# Designing a minibinder against a Tc1-like transposase

Our target is a bacterial Tc1-like transposase DDE domain-containing protein.

Target sequence: MIPPNANAEFVCAMEDVLEVYTRPHDPAYPVVCLDEISKQWVAETRVPLPTAPGQPARVDYEYERHGTAHLFMTFEPLTGQRHVTVTDRRTTVDFAQEVKDLLEVRYPQAEKVILVMDHLNTHKPAALYQAFEPAVARGLLERLEIHHTLKHGSWFNRAEIELSLLSRQCLDRRIPDTITLTHEVAAWQQARHADPRPANCAHQRAARELRRLAACTGGQGRGRTEPAGSTPDGLNTGVMTEWLFDATTP

Starting binder: MSEFVKKLLDDDFIKELLEKGQITITINGKKYRLILIDKKKSTKEEIKSNREIYEKLAEKYSDNFNVVALIFQARFRSLGNIVEIEEIEEQ

Backbone model:
């Protein structure tokens, strides 16, 4: 069953990634998508001068590129949890450090993280051995199940979509330096977690219900007595199961 | 669910979303707003040439709504567009 315009390698990779997305939520085995983007920032190189005839306010638009910041996105589709790390470089070591932080800081209690990412050379398991002592790298690798998206299927990497949203909602403007970028990204991340409108994931709907319940003072809408708080294990499992059964009625 | 998948991937439905930028659908009694965030004009030929792969994937996973929704969003992204899906609870 291979589409006419796709080769076997493409179909195999796409079905491998889609199989990962069929898995029910399990906090011991979270599915996390990883992707990266680069952002150049500029500084104004000229003070506006009133003597520029026929070119009003155009003086303020002359900018000089001063550097590039890199953003690592990790996104857990079933919970809606996302994290953006801003770095000065995008080396193999930077990737390895992001993976270590993912496993040790953000998902310390997961037995394995199911990691979906593109097939860049820097995204190889050897990156961990390049950055860390062999025993450390081995321990990190043993906690990973890696699935790659290929060139024409990068759109199944949900982190790519989240980076596109970040770019449109936060980065599509002038940002003068890395410190400002880091603050704007952190604010965007917090706002996205407070407003789960993006994506159709059942956990995004449940996150919105939790926030609505936290603000609710009357008996309006469904689930006015729904639990409030963070995204606990019960939220992830119960909400996802309910959505799946509703969508798959015989 | 097979009929639902066919409707979401129907070229006329795709064109309507691209034209209006927003559409509301009802699935199992729940309302969803589909919002086109990054609009790129797509030709009828581009929409048609893109369809077969995503339809076959959506049919294969048709009993899993979350996966079908991901395939739908991926199709729009492959056309240079971003679609957000949000549940609405208003009357």
């Amino acid at each position: 069953m291979i589409p006419p315009n796709a080769n076997a390698e493409f179909v195999c990779a796409m079905e491998d990634v889609l199989e990962v997305y069929t898995r029910p939520h399990d906090p011991a085995y979270p599915v996390v998508c990883l992707d990266e983007i680069s952002k150049q920032w500029v500084a104004e190189t000229r003070v506006p001068l009133p003597t520029a005839p026929g070119q009003p306010a155009r003086v303020d638009y002359e900018y000089e590129r001063h550097g590039t910041a890199h953003l690592f996105m990790t996104f857990e589709p079933l919970t809606g949890q996302r994290h953006v790390t801003v770095t000065d470089r995008r080396t193999t070591v930077d990737f390895a450090q992001e993976v270590k932080d993912l496993l040790e800081v953000r998902y310390p209690q997961a037995e394995k993280v199911i990691l979906v990412m593109d097939h860049l050379n820097t995204h190889k398991p050897a990156a961990l051995y390049q950055a860390f002592e062999p025993a450390v790298a081995r321990g990190l690798l043993e906690r990973l199940e890696i699935h790659h998206t290929l060139k024409h299927g990068s759109w199944f990497n949900r982190a790519e979509i989240e980076l596109s949203l970040l770019s449109r909602q936060c980065l599509d403007r002038r940002i003068p330096d890395t410190i400002t970028l880091t603050h704007e990204v952190a604010a965007w991340q917090q706002a996205r977690h407070a407003d789960p409108r993006p994506a159709n994931c059942a956990h995004q709907r449940a996150a919105r219900e939790l926030r609505r319940l936290a603000a609710c003072t009357g008996g309006q809408g469904r689930g006015r007595t729904e639990p409030a708080g963070s995204t606990p294990d019960g939220l992830n499992t119960g909400v996802m199961t309910e959505w799946l059964f509703d969508a798959t009625t015989p | 669910m097979s009929e639902f998948v066919k409707k979401l991937l129907d070229d006329d439905f795709i064109k309507e979303l691209l034209e209006k930028g927003q559409i509301t659908i009802t699935i199992n009694g729940k309302k969803y707003r589909l919002i086109l965030i990054d609009k790129k004009k797509s030709t009828k030929e581009e929409i048609k040439s893109n369809r077969e792969i995503y339809e076959k994937l959506a049919e294969k996973y048709s009993d899993n709504f979350n996966v079908v929704a991901l395939i739908f969003q991926a199709r729009f992204r492959s056309l240079g567009n971003i679609v957000e899906i949000e549940e609405i609870e208003e009357q």

Nothing here is measured in a lab: every structure and every effect on binding is a computed prediction.

## Design 1

We change the binder's Met1 to Phe, Ile53 to Val, Lys56 to Gln and Ile71 to Tyr. Only the isoleucines have steady contacts, Ile53 with target Pro3 and Ile71 with target Leu18.

The predicted effect on binding, judged against the starting design, is a large reduction. No reliable pose emerges. Tyrosine may be too bulky beside target Leu18, but we can't single it out.

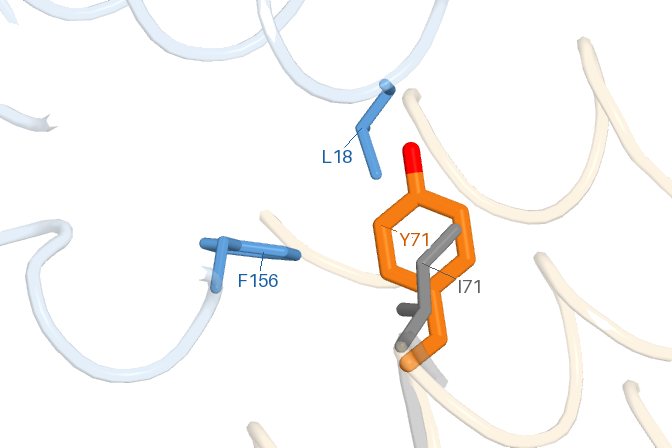
Ile71 to Tyr on the earlier pose, with the old side chain gray, the new one orange, and target Leu18 and Phe156 blue. Here and below, any dashes link polar atoms that lie close in one sampled model; some don't hold up in repeat predictions, and the text doesn't count them.

## Design 2

From the start again, we try Ile53 to Lys, Leu70 to Phe, Arg77 to Asn and Ile85 to Leu. Ile53 meets target Pro3, Leu70 meets target Tyr21 and Arg158, and Arg77 engages target Trp155, Glu160 and Ser164.

Afterward, the binder is predicted to hold on far more loosely than the running best. Its placement is uncertain, but neutral asparagine cannot keep the salt bridge to Glu160, a plausible cost.

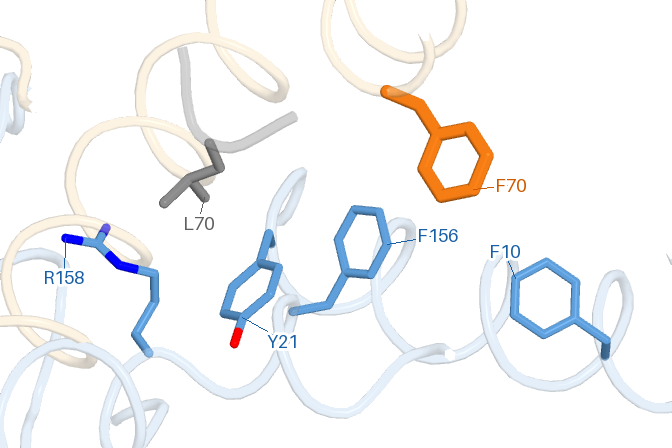
Leu70 to Phe on the earlier pose, with target Tyr21, Phe156 and Arg158.

## Design 3

Now take Lys30 to Gln, Ala74 to Leu, Ser78 to Tyr and Glu84 to Met. Ala74 and Ser78 lie against target Trp155, Lys30 against target Arg205, and Glu84 pairs with target Arg192.

Basically, these mutations push predicted binding sharply downward, leaving no dependable pose. Perhaps the binder's helix needs small side chains to approach the tryptophan.

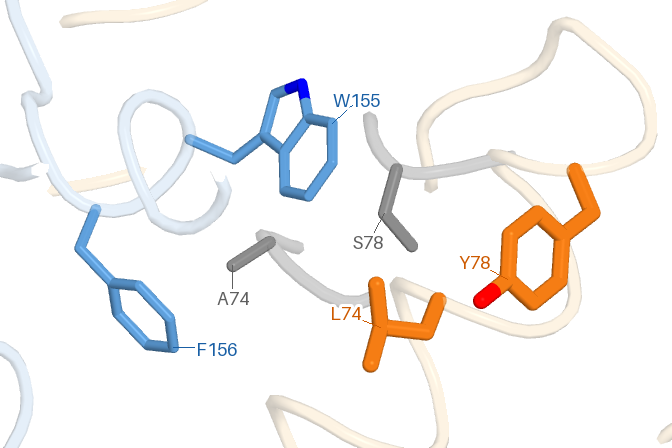
Ala74 to Leu and Ser78 to Tyr on the earlier pose, with target Trp155 and Phe156.

## Design 4

Next come Glu52 to Arg and Tyr61 to Leu. Glu52 has no steady partner, while Tyr61 rests on target Leu18 and Thr22.

The computed effect, against the running best, is a large loss of binding. We get no trustworthy pose; leucine may cover less surface than the ring, though the charge reversal could also matter.

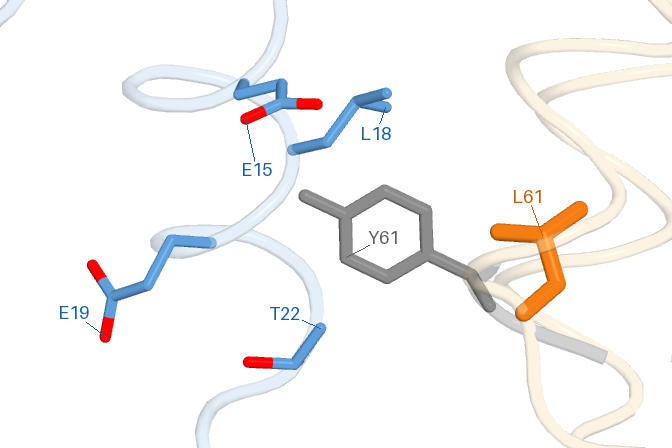
Tyr61 to Leu on the earlier pose, with target Leu18 and Thr22.

## Design 5

We try Ile37 to Leu, Lys56 to Arg, Tyr61 to His and Asp63 to Gly. Ile37 touches target Leu165, and Tyr61 covers target Leu18 and Thr22.

The binder's predicted hold is looser than the running best's, and its position is unclear. Losing Tyr61 is again a suspect. We keep the starting design.

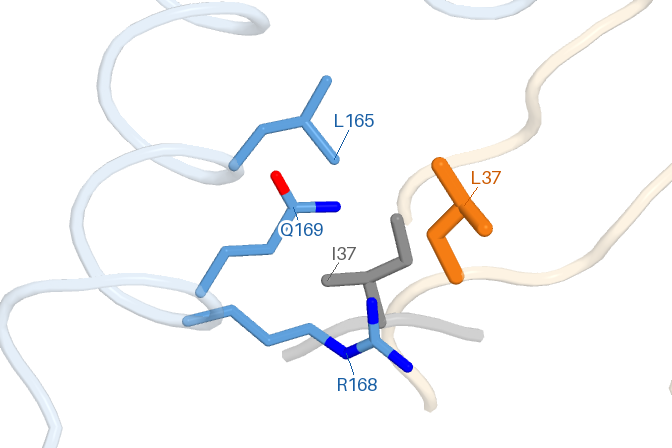
Ile37 to Leu, with target Leu165, Arg168 and Gln169.

## Design 6

Here we change the binder's Leu18 to Phe and Ile53 to Phe. Only Ile53 steadily touches the target, at Pro3.

This pair pushes predicted binding upward, giving a new running best. The pose shifts: Phe53 reaches target Phe10 and Met14, and binder Ile23 meets target Trp243. A broad ring plausibly suits that greasy patch, although Phe18, without steady contacts, could help indirectly.

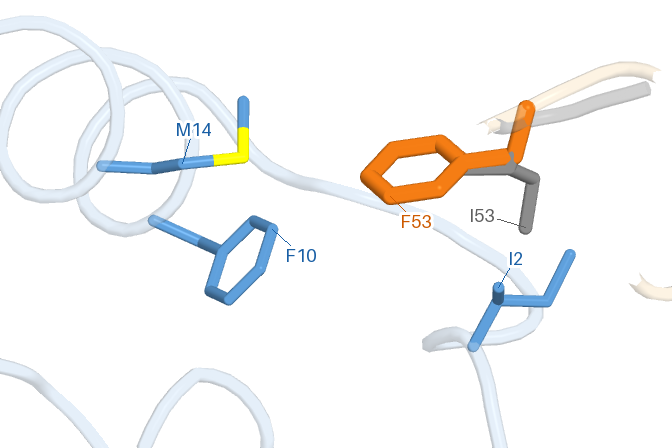
Ile53 to Phe, the old binder overlaid on the new pose, with target Ile2, Phe10 and Met14.

## Design 7

Building on that, we try Arg33 to Met, Asn66 to Asp, Gln73 to Leu and Arg77 to Ala. The first three only graze the target. Arg77 lies along target Trp155 and Ile161, pairs with Glu160 and hydrogen-bonds to Ser164.

The predicted effect on binding, against the running best, is a large reduction, with no credible pose. Alanine offers neither arginine's reach nor its charge, so I suspect position 77 again.

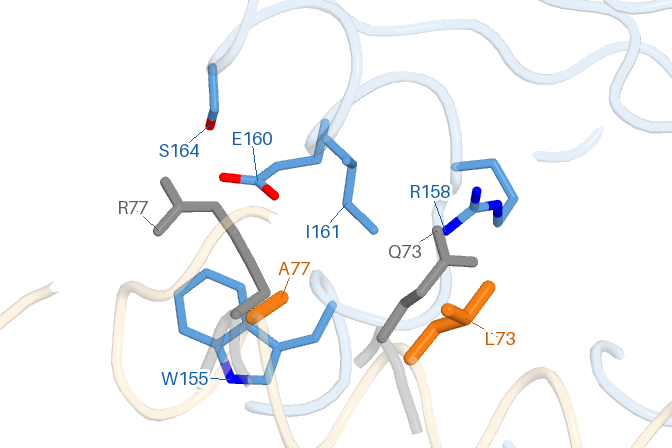
Arg77 to Ala and Gln73 to Leu on the earlier pose, with target Trp155, Arg158, Glu160 and Ser164.

## Design 8

Consider Met1 to Gln, Lys7 to Leu, Lys31 to Tyr and Ile82 to Val. Lys31 forms a salt bridge with target Glu242; Ile82 touches target Ser164 and Leu165.

The modelled binder holds on about as tightly as the running best, which stays. That bridge disappears and Val82 keeps only Ser164. Elsewhere, binder Gln73 gains target Ile161, while Arg77's hydrogen bond and some contacts with target Trp243 go. These losses seem tolerable, or compensated.

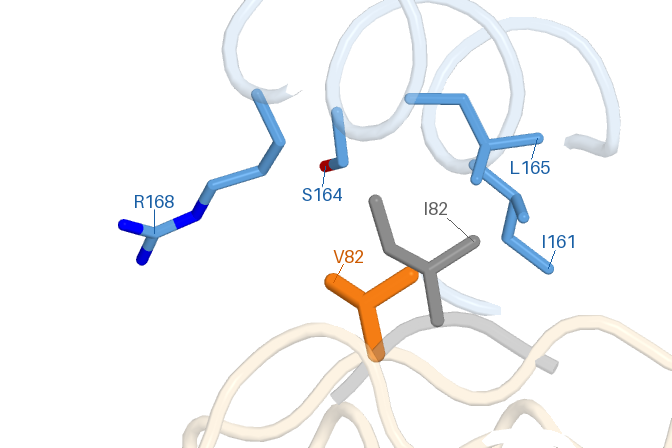
Ile82 to Val, with target Ser164 and Leu165.

## Design 9

Now we change Thr24 to Leu and Thr26 to Met. Both make backbone hydrogen bonds to the target's tail around Trp243.

Basically, this moves predicted binding nowhere, so neither mutation is kept. The new residues merely brush the tail, suggesting that the pairing contributes little.

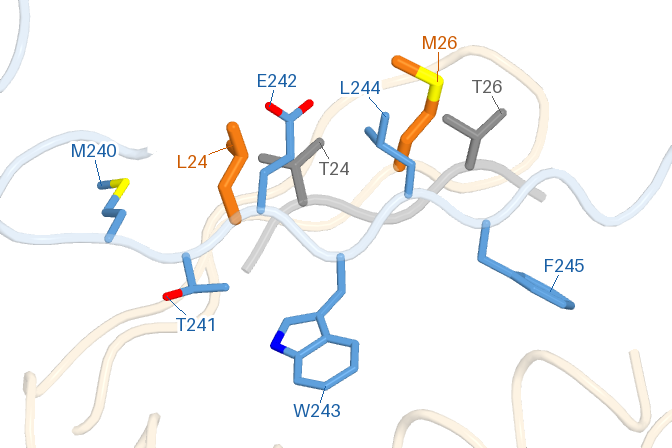
Thr24 to Leu and Thr26 to Met, with target Met240 through Phe245.

## Design 10

Next are Thr24 to Val, Phe53 to Val, Tyr54 to Ile and Val67 to His. On the target, Thr24 meets the tail, Phe53 covers Phe10 and Met14, Tyr54 grazes Trp155 and Phe156, and Val67 touches Tyr21 and Thr22.

Against the running best, the computed effect is a steep drop in binding. No pose is convincing; losing two rings, or putting polar histidine into a packed site, could be responsible.

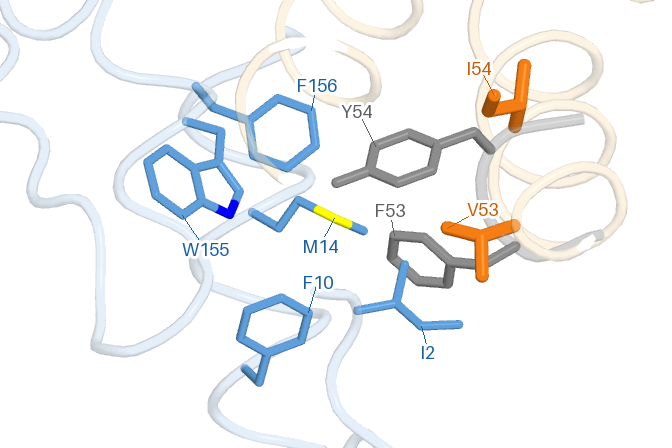
Phe53 to Val and Tyr54 to Ile on the earlier pose, with target Phe10, Met14, Trp155 and Phe156.

## Design 11

We try Ile37 to Tyr and Tyr54 to Phe. Ile37 sits against target Leu165, while Tyr54 skims target Trp155 and Phe156.

Afterward, the binder is predicted to hold on more tightly than the running best, and replaces it. Tyr37 keeps Leu165 and Phe54 settles against Trp155, though binder Glu84 nears the like-charged target Glu162. Shedding the hydroxyl may let ring 54 fit its aromatic neighbours better.

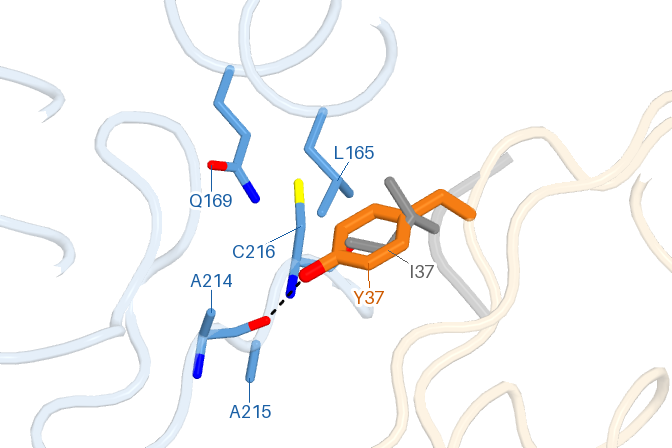
Ile37 to Tyr, the old binder overlaid on the new pose, with target Leu165 and Gln169.

## Design 12

Now take Glu16 to Val and Tyr37 to Ile. Glu16 has no steady partner here; Tyr37 touches target Leu165.

This pushes predicted binding downward, so we keep the running best. Ile37 retains Leu165 and adds target Arg168, but binder Phe53 loses target Ile2, and binder Ile82 loses Leu165. Tyrosine may support a better overall fit, though Val16 could share the blame.

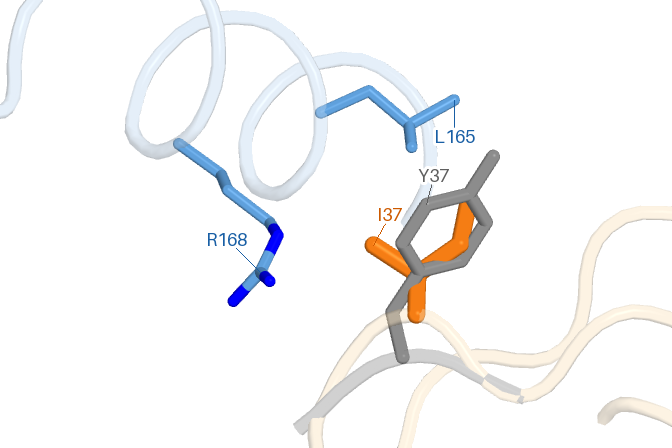
Tyr37 to Ile, the old binder overlaid on the new pose, with target Leu165 and Arg168.

## Design 13

We change Asn28 to Ile, Arg33 to Ile, Phe53 to Leu and Ala74 to Met. Phe53 touches target Ile2 and Met14, and Ala74 faces target Trp155 and Phe156.

The predicted effect, against the running best, is a large reduction in binding, without a reliable pose. Crowding at 74 would fit Design 3, and losing the ring at 53 would fit Design 10.

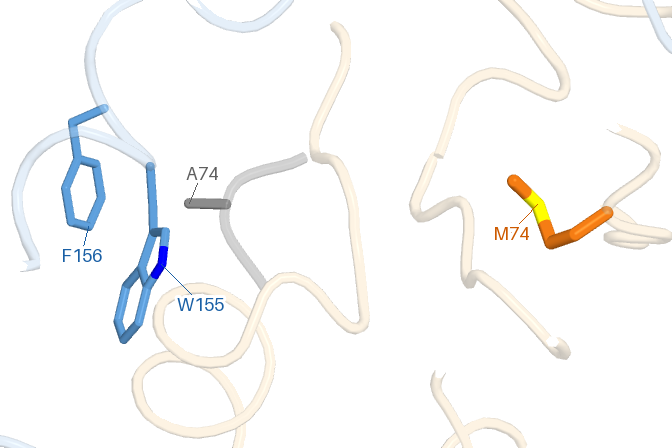
Ala74 to Met on the earlier pose, with target Trp155 and Phe156.

## Design 14

Here we try Phe4 to Met and Asp12 to Asn. Neither starts in steady contact with the target.

The modelled binder grips about as tightly as the running best, which we retain. Asn12 brushes target Trp243, while binder Tyr37 and Phe54 gain target Arg168 and Phe156, respectively. Extra contacts evidently don't guarantee a predicted gain.

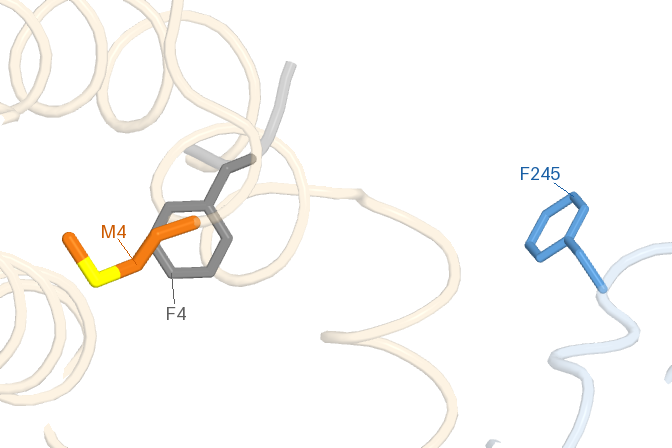
Phe4 to Met, with target Phe245.

## Design 15

Consider Gln22 to Glu, Asp38 to Ile, Lys40 to Arg and Leu70 to Ile. Gln22 grazes target Val239, Asp38 forms a salt bridge with target Arg168, and Leu70 touches target Tyr21, Phe156 and Arg158.

Basically, these mutations push predicted binding upward, and all enter the running best. In a different pose, Ile38 meets target Trp243, Ile70 keeps Tyr21 and Arg158, and the other two lack steady contacts. Hydrophobic packing may offset the lost bridge, but no mutation is isolated.

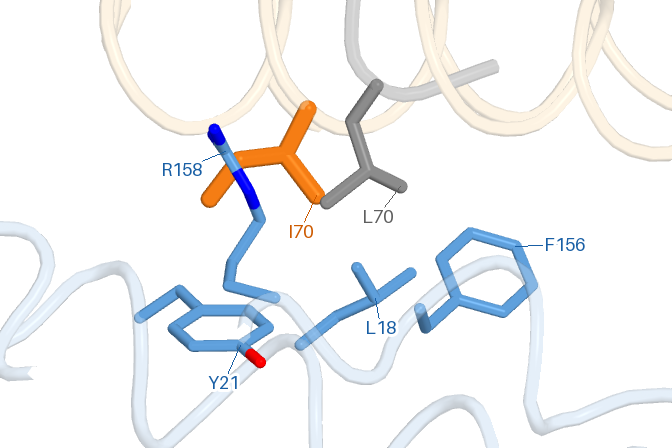
Leu70 to Ile, with target Tyr21, Phe156 and Arg158.

## Design 16

We try Leu9 to Phe, Ser49 to Lys and Glu86 to Gln. Ser49 grazes target Met1; the others have no steady partners.

The predicted effect on binding, against the running best, is an improvement, so we keep all three. Gln86 brushes target Asp195 and Pro196, which hardly explains it. The shifted pose may help, bringing binder Ile38 against target Arg168 and binder Ile71 against target Leu18.

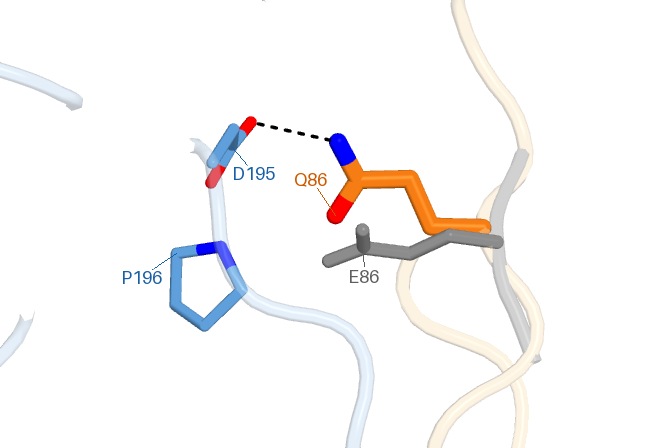
Glu86 to Gln, the old binder overlaid on the new pose, with target Asp195 and Pro196.

## What this target wants

Design 16 is our overall best, also carrying the mutations from Designs 6, 11 and 15. It is predicted to bind far better than the start, with a confidently modelled interface.

Final binder: MSEFVKKLFDDDFIKELFEKGEITITINGKKYRLILYIKRKSTKEEIKKNREFFEKLAEKYSDNFNVVAIIFQARFRSLGNIVEIQEIEEQ

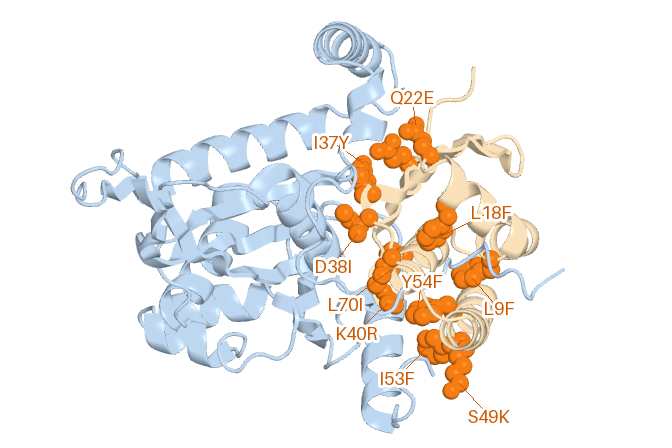
The final complex, with the target pale blue, the binder pale orange and side chains changed from the start as orange spheres.

The predictions favor hydrophobic coverage of the target's N-terminal region and its Trp155 and Phe156. The binder supplies this with phenylalanines at 53 and 54, the ring of Tyr61, and aliphatic Leu57, Val67, Ile70 and Ile71. Small Ala74 and Ser78 appear to leave room for the tryptophan.

Around that core, they favor binder Arg77 pairing with target Glu160, and binder Tyr37 and Ile38 against target Leu165 and Arg168. Binder Arg33, Lys60 and Glu84 add salt bridges to target Asp195, Glu15 and Arg192, respectively. Backbone pairing with the target's tail looks dispensable.

Since mutations always come in groups here, the cautions are inferences: the predictions favor avoiding extra bulk at binder positions 71, 74 and 78, and keeping Phe53, Tyr61 and Arg77.